Researcher: A phenylalanine on one of the target's strands sits in the middle of this site, flanked by helices. The target is 4a-hydroxytetrahydrobiopterin dehydratase from Betaproteobacteria, or possibly one domain of it.

Target sequence: MAEFSGEWSVQKRPPRLARRYEFASYGATRGFLDDLAALSEQLGCYPDLNFARTHVNVSLGMNGEEPGTMERDFAMAADAIATRHAS

Starting 67-residue minibinder: GIYIIRIVFKGNFLSIYLNDKKIVEVPKELFPELDSIFEASTKEDAISKLKEFLKENKGISLEDLEN

The two are predicted to dock like this:
Amino acid sequence: MAEFSGEWSVQKRPPRLARRYEFASYGATRGFLDDLAALSEQLGCYPDLNFARTHVNVSLGMNGEEPGTMERDFAMAADAIATRHAS
Amino acid sequence: GIYIIRIVFKGNFLSIYLNDKKIVEVPKELFPELDSIFEASTKEDAISKLKEFLKENKGISLEDLEN
Repeated sequence: MAEFSGEWSVQKRPPRLARRYEFASYGATRGFLDDLAALSEQLGCYPDLNFARTHVNVSLGMNGEEPGTMERDFAMAADAIATRHAS
Repeated sequence: GIYIIRIVFKGNFLSIYLNDKKIVEVPKELFPELDSIFEASTKEDAISKLKEFLKENKGISLEDLEN
């Protein structure tokens, strides 16, 4: 049973699901961003992104105070993408 | 000094921040043009590339881009 990392935080005001990812290089950061864009198109879920050369902060709006199915699916897939670019 | 370049994607636009100060907002489609800034081998070269980007895309606003 895979689930999104405990490094994701649930914020309440406003309701958002957020995580920071760190990478060893811009190439890894860029690859993560490309794969995340493809994931967004696949799921129809478009986070706010705030990033620099070697880190990405991902933030999803939530409709309630807890993540729904879409937010959970996105977060789990994003974690898997990040793992592929970390190794 | 410290030169931290940060990008914020929100909707159809990206904003570029230098040392936490927003300096420009442009269409998200321009993101590939920023690769050279982050691929630069020194912070001085990264800033030089940022200046070239700003010169080429000088003062682009939401209103300038709607046509």

How do they meet?

Modeller: Every structure and outcome here is a computed prediction, untested by experiment. The binder's first strand pairs with the target's, with backbone hydrogen bonds from binder Ile7 to that phenylalanine, Phe51, and from binder Phe9 to target Leu49. The binder's first helix lies against target Tyr26 and Arg30.

Researcher: In the first round, should the binder mutations R6Q, F9Y, F31Y and E39N weaken binding?

Modeller: Yes, predicted binding is worse. Gln6 loses arginine's hydrogen bond to target Asn50, and Tyr9 slips off target Phe51. Tyr31 adds hydrogen bonds to target Arg30 and Asp34, while Asn39 still rests on target Tyr26. The new bonds apparently fail to compensate, though no single mutation can be blamed.

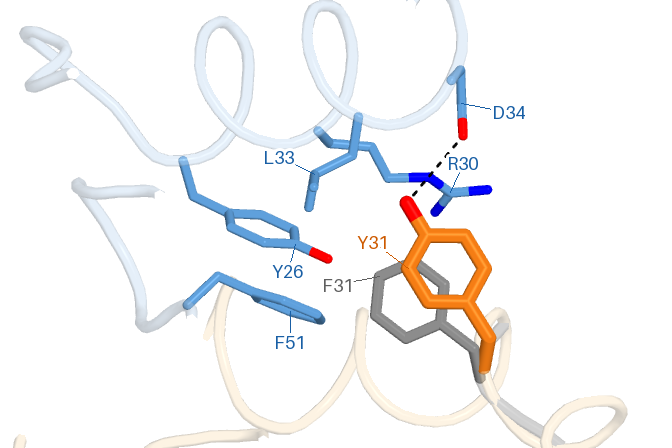
F31Y beside target Arg30, Leu33, Asp34 and Phe51, with the old side chain gray, the new one orange and target residues blue. In every panel, a dashed line is a polar contact in that particular model; a bond that most other predictions lack is treated as absent in the text.

Researcher: Does binding get better or worse with I7L, F9Y and F38Y?

Modeller: Worse, the prediction says. Leu7 and Tyr9 preserve the strand pairing, and Tyr38, like the phenylalanine, lies against target Tyr26, Ala52 and Arg53. The contacts leave the loss unexplained.

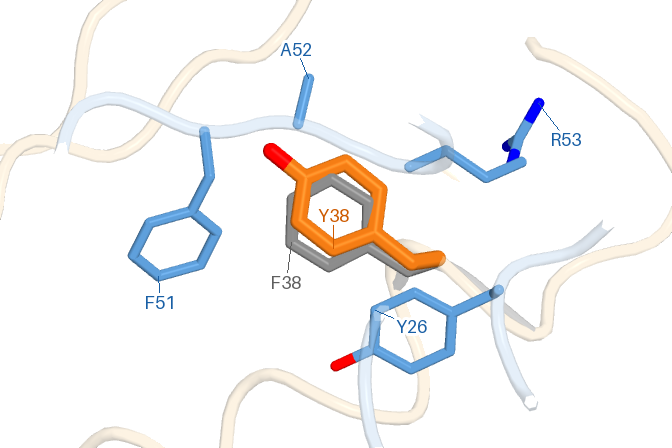
F38Y with target Tyr26, Ala52 and Arg53.

Researcher: Would R6F, F31W, D35W and E39T give a firmer hold?

Modeller: No, a far weaker one is predicted, and the binder has no reliable placement. Arg6 had bonded to target Asn50, and Asp35 to target Tyr26 and Arg30. Replacing those polar groups with rings, and enlarging position 31, may cost both bonds and fit.

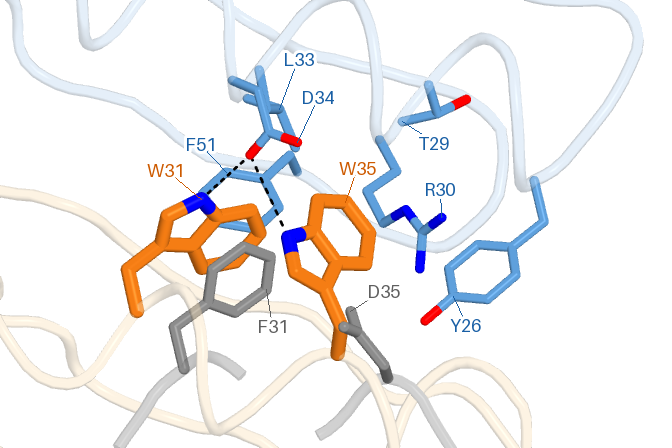
D35W and F31W with target Tyr26, Arg30 and Phe51.

Researcher: Does it bind better with I5L, E33K, F38I and F53M?

Modeller: No, worse in the model. On the first helix, Ile38 still touches target Tyr26 and Arg53, but loses phenylalanine's contact with target Ala52 and the backbone hydrogen bond to Arg53. Leu5 only grazes the target, and binder positions 33 and 53 have no lasting contact, so losing the ring at 38 is the likeliest cause.

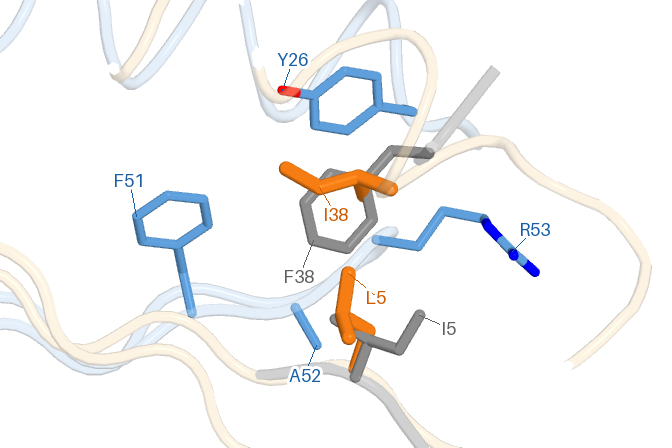
F38I and I5L with target Tyr26, Phe51, Ala52 and Arg53.

Researcher: What happens with I7Y, V8T, F9W and P32Q?

Modeller: Predicted binding decreases sharply. The strand pairing survives, Thr8 still meets target Asn50, and Gln32 brushes target Arg30 as proline did. Tyr7 and Trp9 put larger side chains against target Phe51, which binder Leu14 and Phe38 now also touch. Crowding is a possible cause.

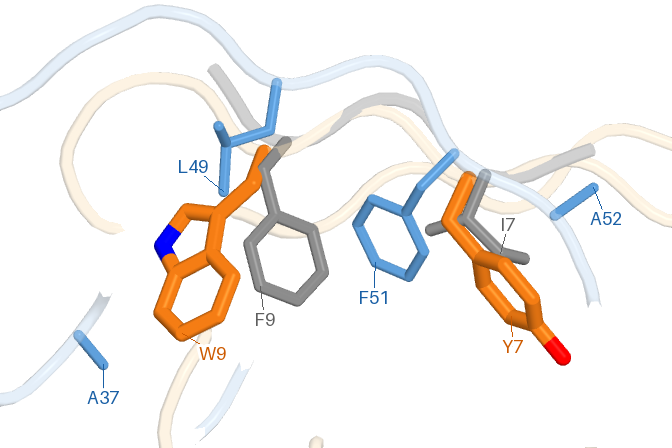
F9W and I7Y with target Leu49 and Phe51.

Researcher: Is N67Q an improvement?

Modeller: No, it is predicted to be on par. Neither amide at the binder's C-terminus engages the target, and the starting design remains the best design so far.

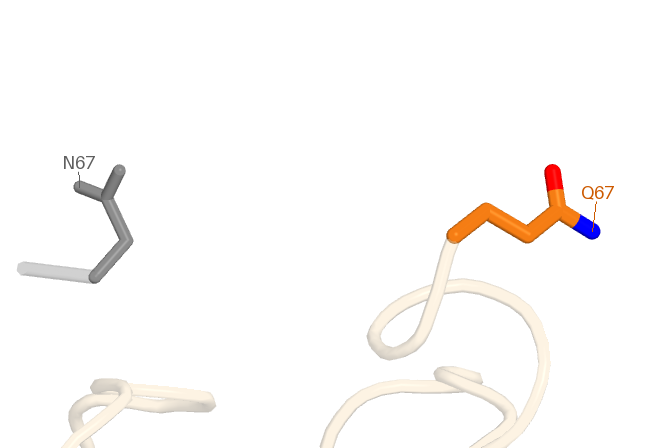
N67Q, with the old binder laid onto the new pose and no target residue near enough to draw.

Researcher: Should F31G bind worse?

Modeller: Yes, far worse by prediction. Phe31 reaches from the first helix to target Arg30, Leu33 and Phe51, and glycine loses all of that. This lone mutation suggests the spot needs a side chain to fill it, although glycine may also loosen the helix.

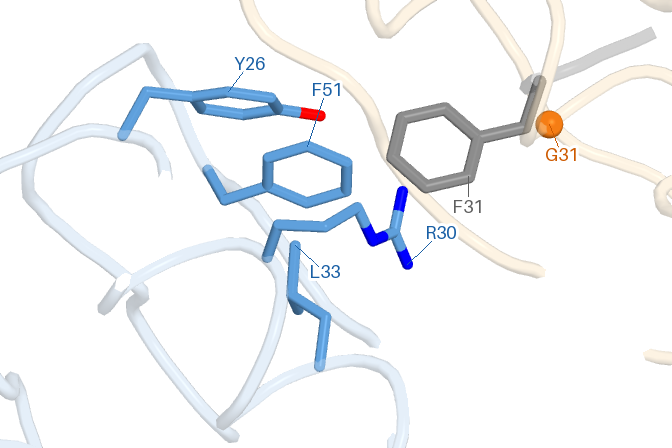
F31G with target Arg30, Leu33 and Phe51.

Researcher: Is binding better or worse with F9Q?

Modeller: Better, as computed. Gln9 retains the backbone hydrogen bond and side-chain contact with target Leu49 but gives up target Phe51. No new contact explains the gain, though a ring is evidently unnecessary here. F9Q is carried forward in the best design so far.

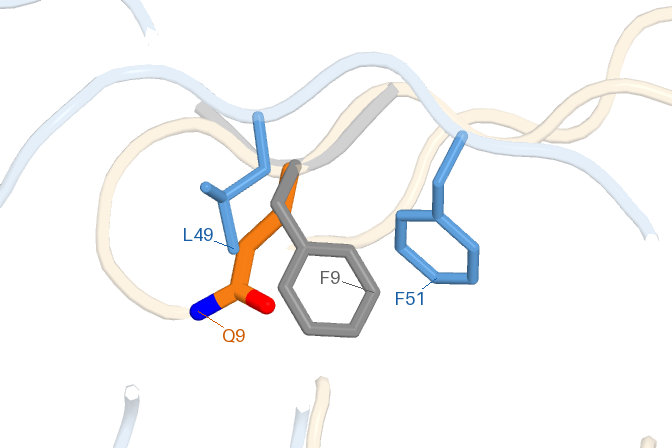
F9Q with target Leu49 and Phe51.

Researcher: Would R6N, I7G, K10V and D35E make it hold more firmly?

Modeller: No, less firmly in the prediction. Asn6 still bonds to target Asn50, Val10 still touches target Asp48, and Glu35 keeps the salt bridge to target Arg30. Gly7 keeps its backbone bond but has no side chain to cover target Phe51. Nearby contacts shift, with binder Leu14 and Phe38 reaching Phe51 and binder Val8 leaving Asn50. The gap at position 7 is one plausible cause.

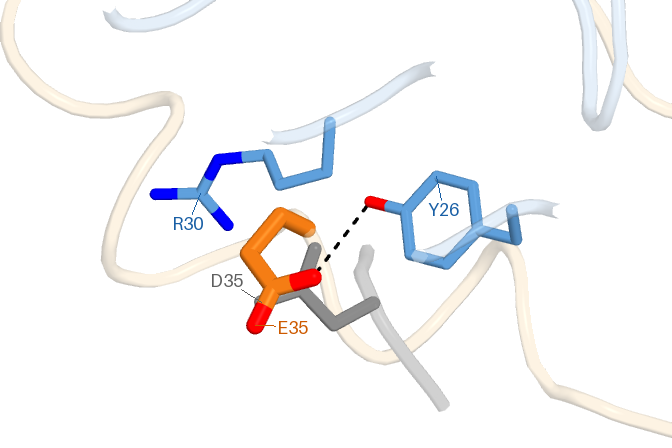
D35E with target Tyr26 and Arg30.

Researcher: Does it bind better with I5L, L18F, F31L and D45E?

Modeller: Yes, modelled binding is better. Leu31 stays against target Arg30 and Phe51 while releasing Leu33, and binder Phe38 now reaches Phe51 too. Leu5 skims the target, and Phe18 and Glu45 make no lasting contact. Leucine at 31 may let the helix settle more snugly, but its share cannot be separated. All four mutations join the best design so far.

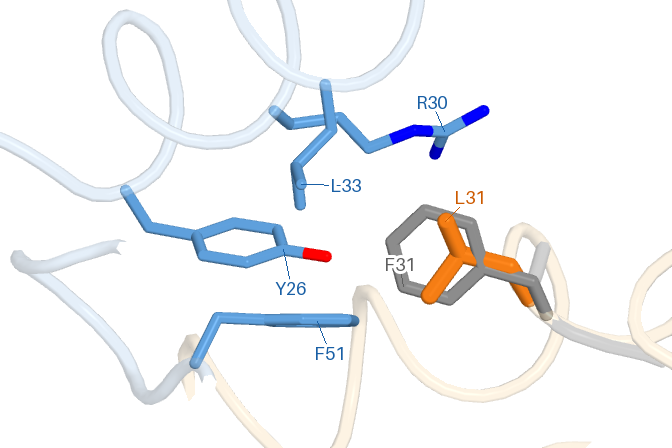
F31L with target Arg30, Leu33 and Phe51.

Researcher: What does S41K do in the next round?

Modeller: Predicted binding stays put. Neither serine nor lysine in this binder loop engages the target, and the mutation is left out.

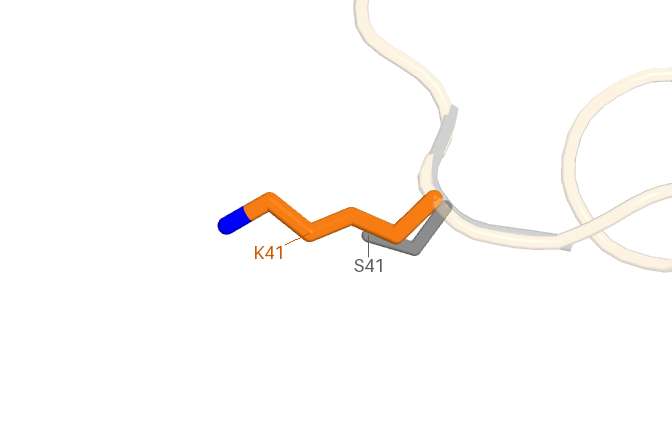
S41K, with no target residue near enough to draw.

Researcher: Are Y3H, L5M and L31Y an improvement?

Modeller: No, they are a large predicted step backward. His3 loses the hydrogen bond that binder Tyr3 makes to target Arg53, and Met5 grazes only target Ala52. Tyr31 regains target Leu33 and bonds to target Tyr26. As in the first round, tyrosine here adds bonding within a design predicted to be weaker, but the other mutations could be responsible.

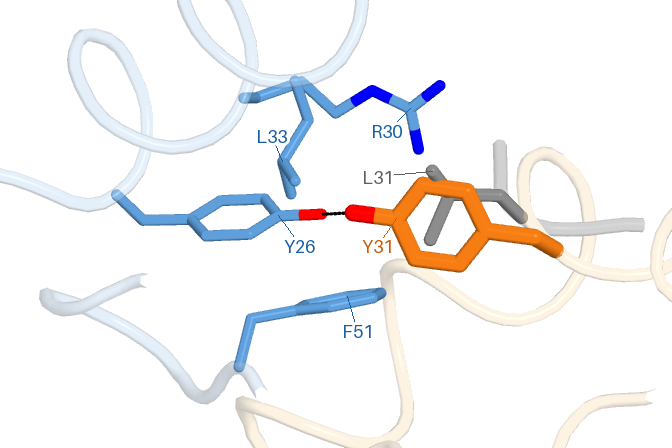
L31Y with target Tyr26, Arg30, Leu33 and Phe51.

Researcher: Should D20G bind worse than the best design so far?

Modeller: No, about the same is expected. This binder loop position has no steady contact with the target either way, and the mutation is not kept.

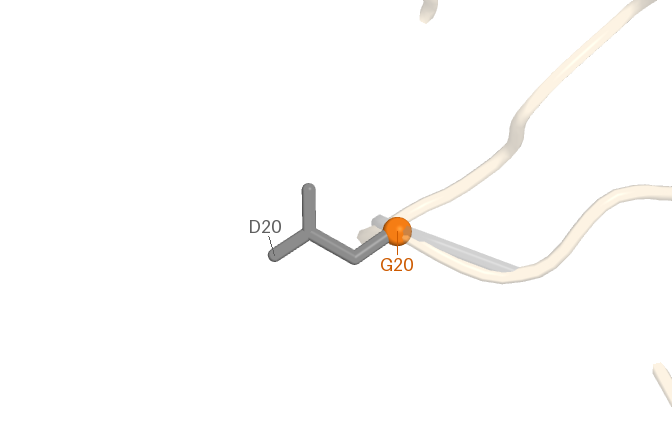
D20G, with no target residue near enough to draw.

Researcher: With S41K, E52S and D64N, does binding strengthen or weaken?

Modeller: Neither, by prediction. These loop and helix positions on the binder stay clear of the interface, which may be why their added net positive charge matters little. None is kept.

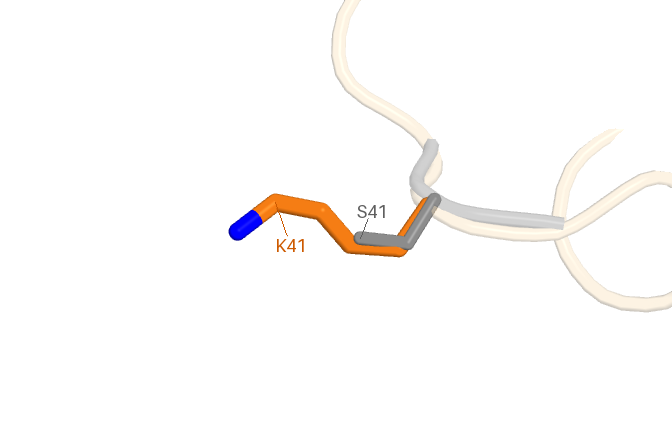
S41K, with no target residue close enough to show.

Researcher: Would K22Y, F53M and K58M give a firmer hold?

Modeller: Yes, a firmer one is predicted. Position 22 is on the binder's third strand, and 53 and 58 are on its second helix. None contacts the target steadily before or after, so any benefit is presumably indirect, perhaps through the binder's fold. All three enter the best design so far.

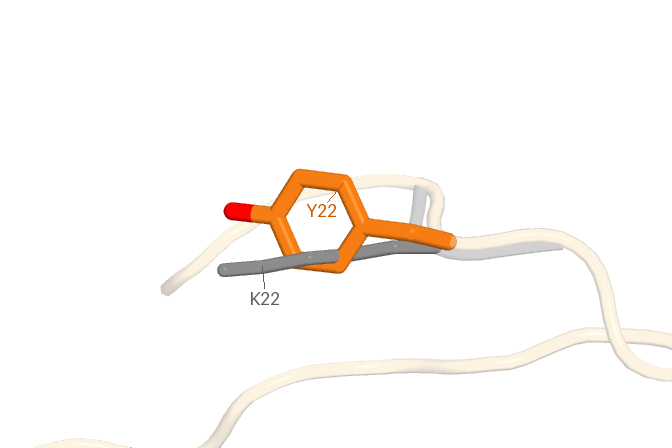
K22Y, with no target residue near enough to draw.

Researcher: Does it bind better with E39K?

Modeller: No, about the same in the model. Lysine lies against target Tyr26 just as glutamate does, suggesting that this contact depends little on charge. Glu39 stays.

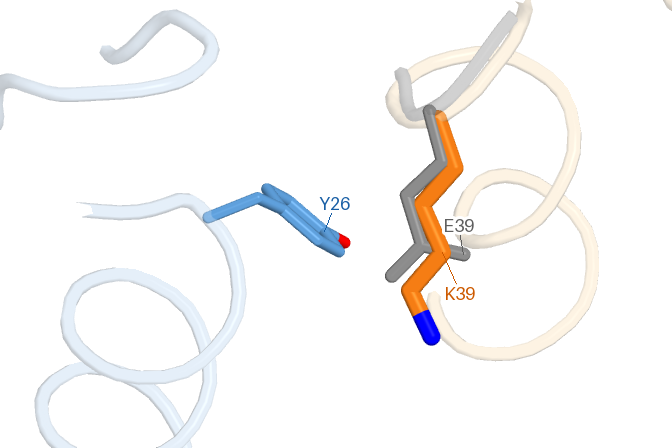
E39K with target Tyr26.

Researcher: What happens with R6K, V8A, K28R and D35E?

Modeller: Predicted binding drops steeply. Arg6 by now bonds to both target Asn50 and His55, and Lys6 loses both, perhaps because it lacks arginine's branched set of hydrogen-bond donors. Ala8 and Arg28 remain marginal contacts, and Glu35 keeps its bonds to target Tyr26 and Arg30. Binder Leu31 and Pro32 also leave Arg30, and Phe38 leaves target Phe51, so the damage may have several sources.

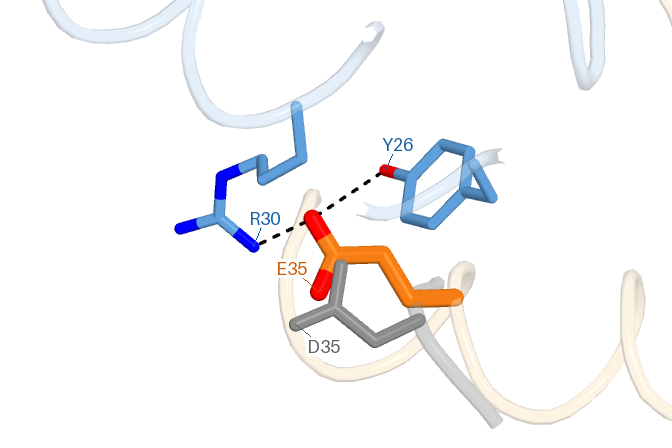
D35E beside target Tyr26 and Arg30.

Researcher: Which design is best overall?

Modeller: The one carrying I5L, F9Q, L18F, K22Y, F31L, D45E, F53M and K58M. Its modelled interface is confident, and it is predicted to bind far better than the start.

Final sequence: GIYILRIVQKGNFLSIYFNDKYIVEVPKELLPELDSIFEASTKEEAISKLKEMLKENMGISLEDLEN

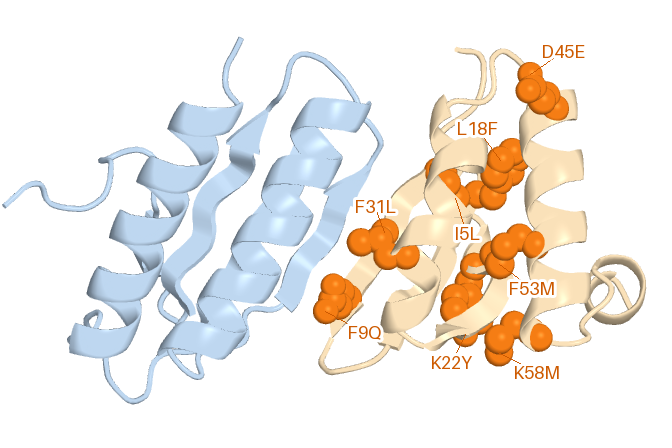
The final complex, with the target pale blue, the binder pale orange and side chains that differ from the start as orange spheres.

Researcher: What does this target want from a binder?

Modeller: The predictions favor a strand paired with target Leu49 and Phe51 through binder positions 9 and 7, with glutamine preferred to phenylalanine at 9. They favor hydrophobic cover for Phe51 from binder Ile7, Leu31 and Phe38, the last also spanning target Tyr26, Ala52 and Arg53. Around that core, binder Arg6 bonds to target Asn50 and His55, Asp35 bonds to target Tyr26 and Arg30, and Lys10 rests on target Asp48. Binder position 39 accepts either charge.

The clearest thing to avoid is glycine at binder position 31. Designs that replace Arg6, Ile7, Asp35 or Phe38, or put tyrosine or tryptophan at 9 or 31, are also predicted to bind worse, though those mutations only ever appear alongside others.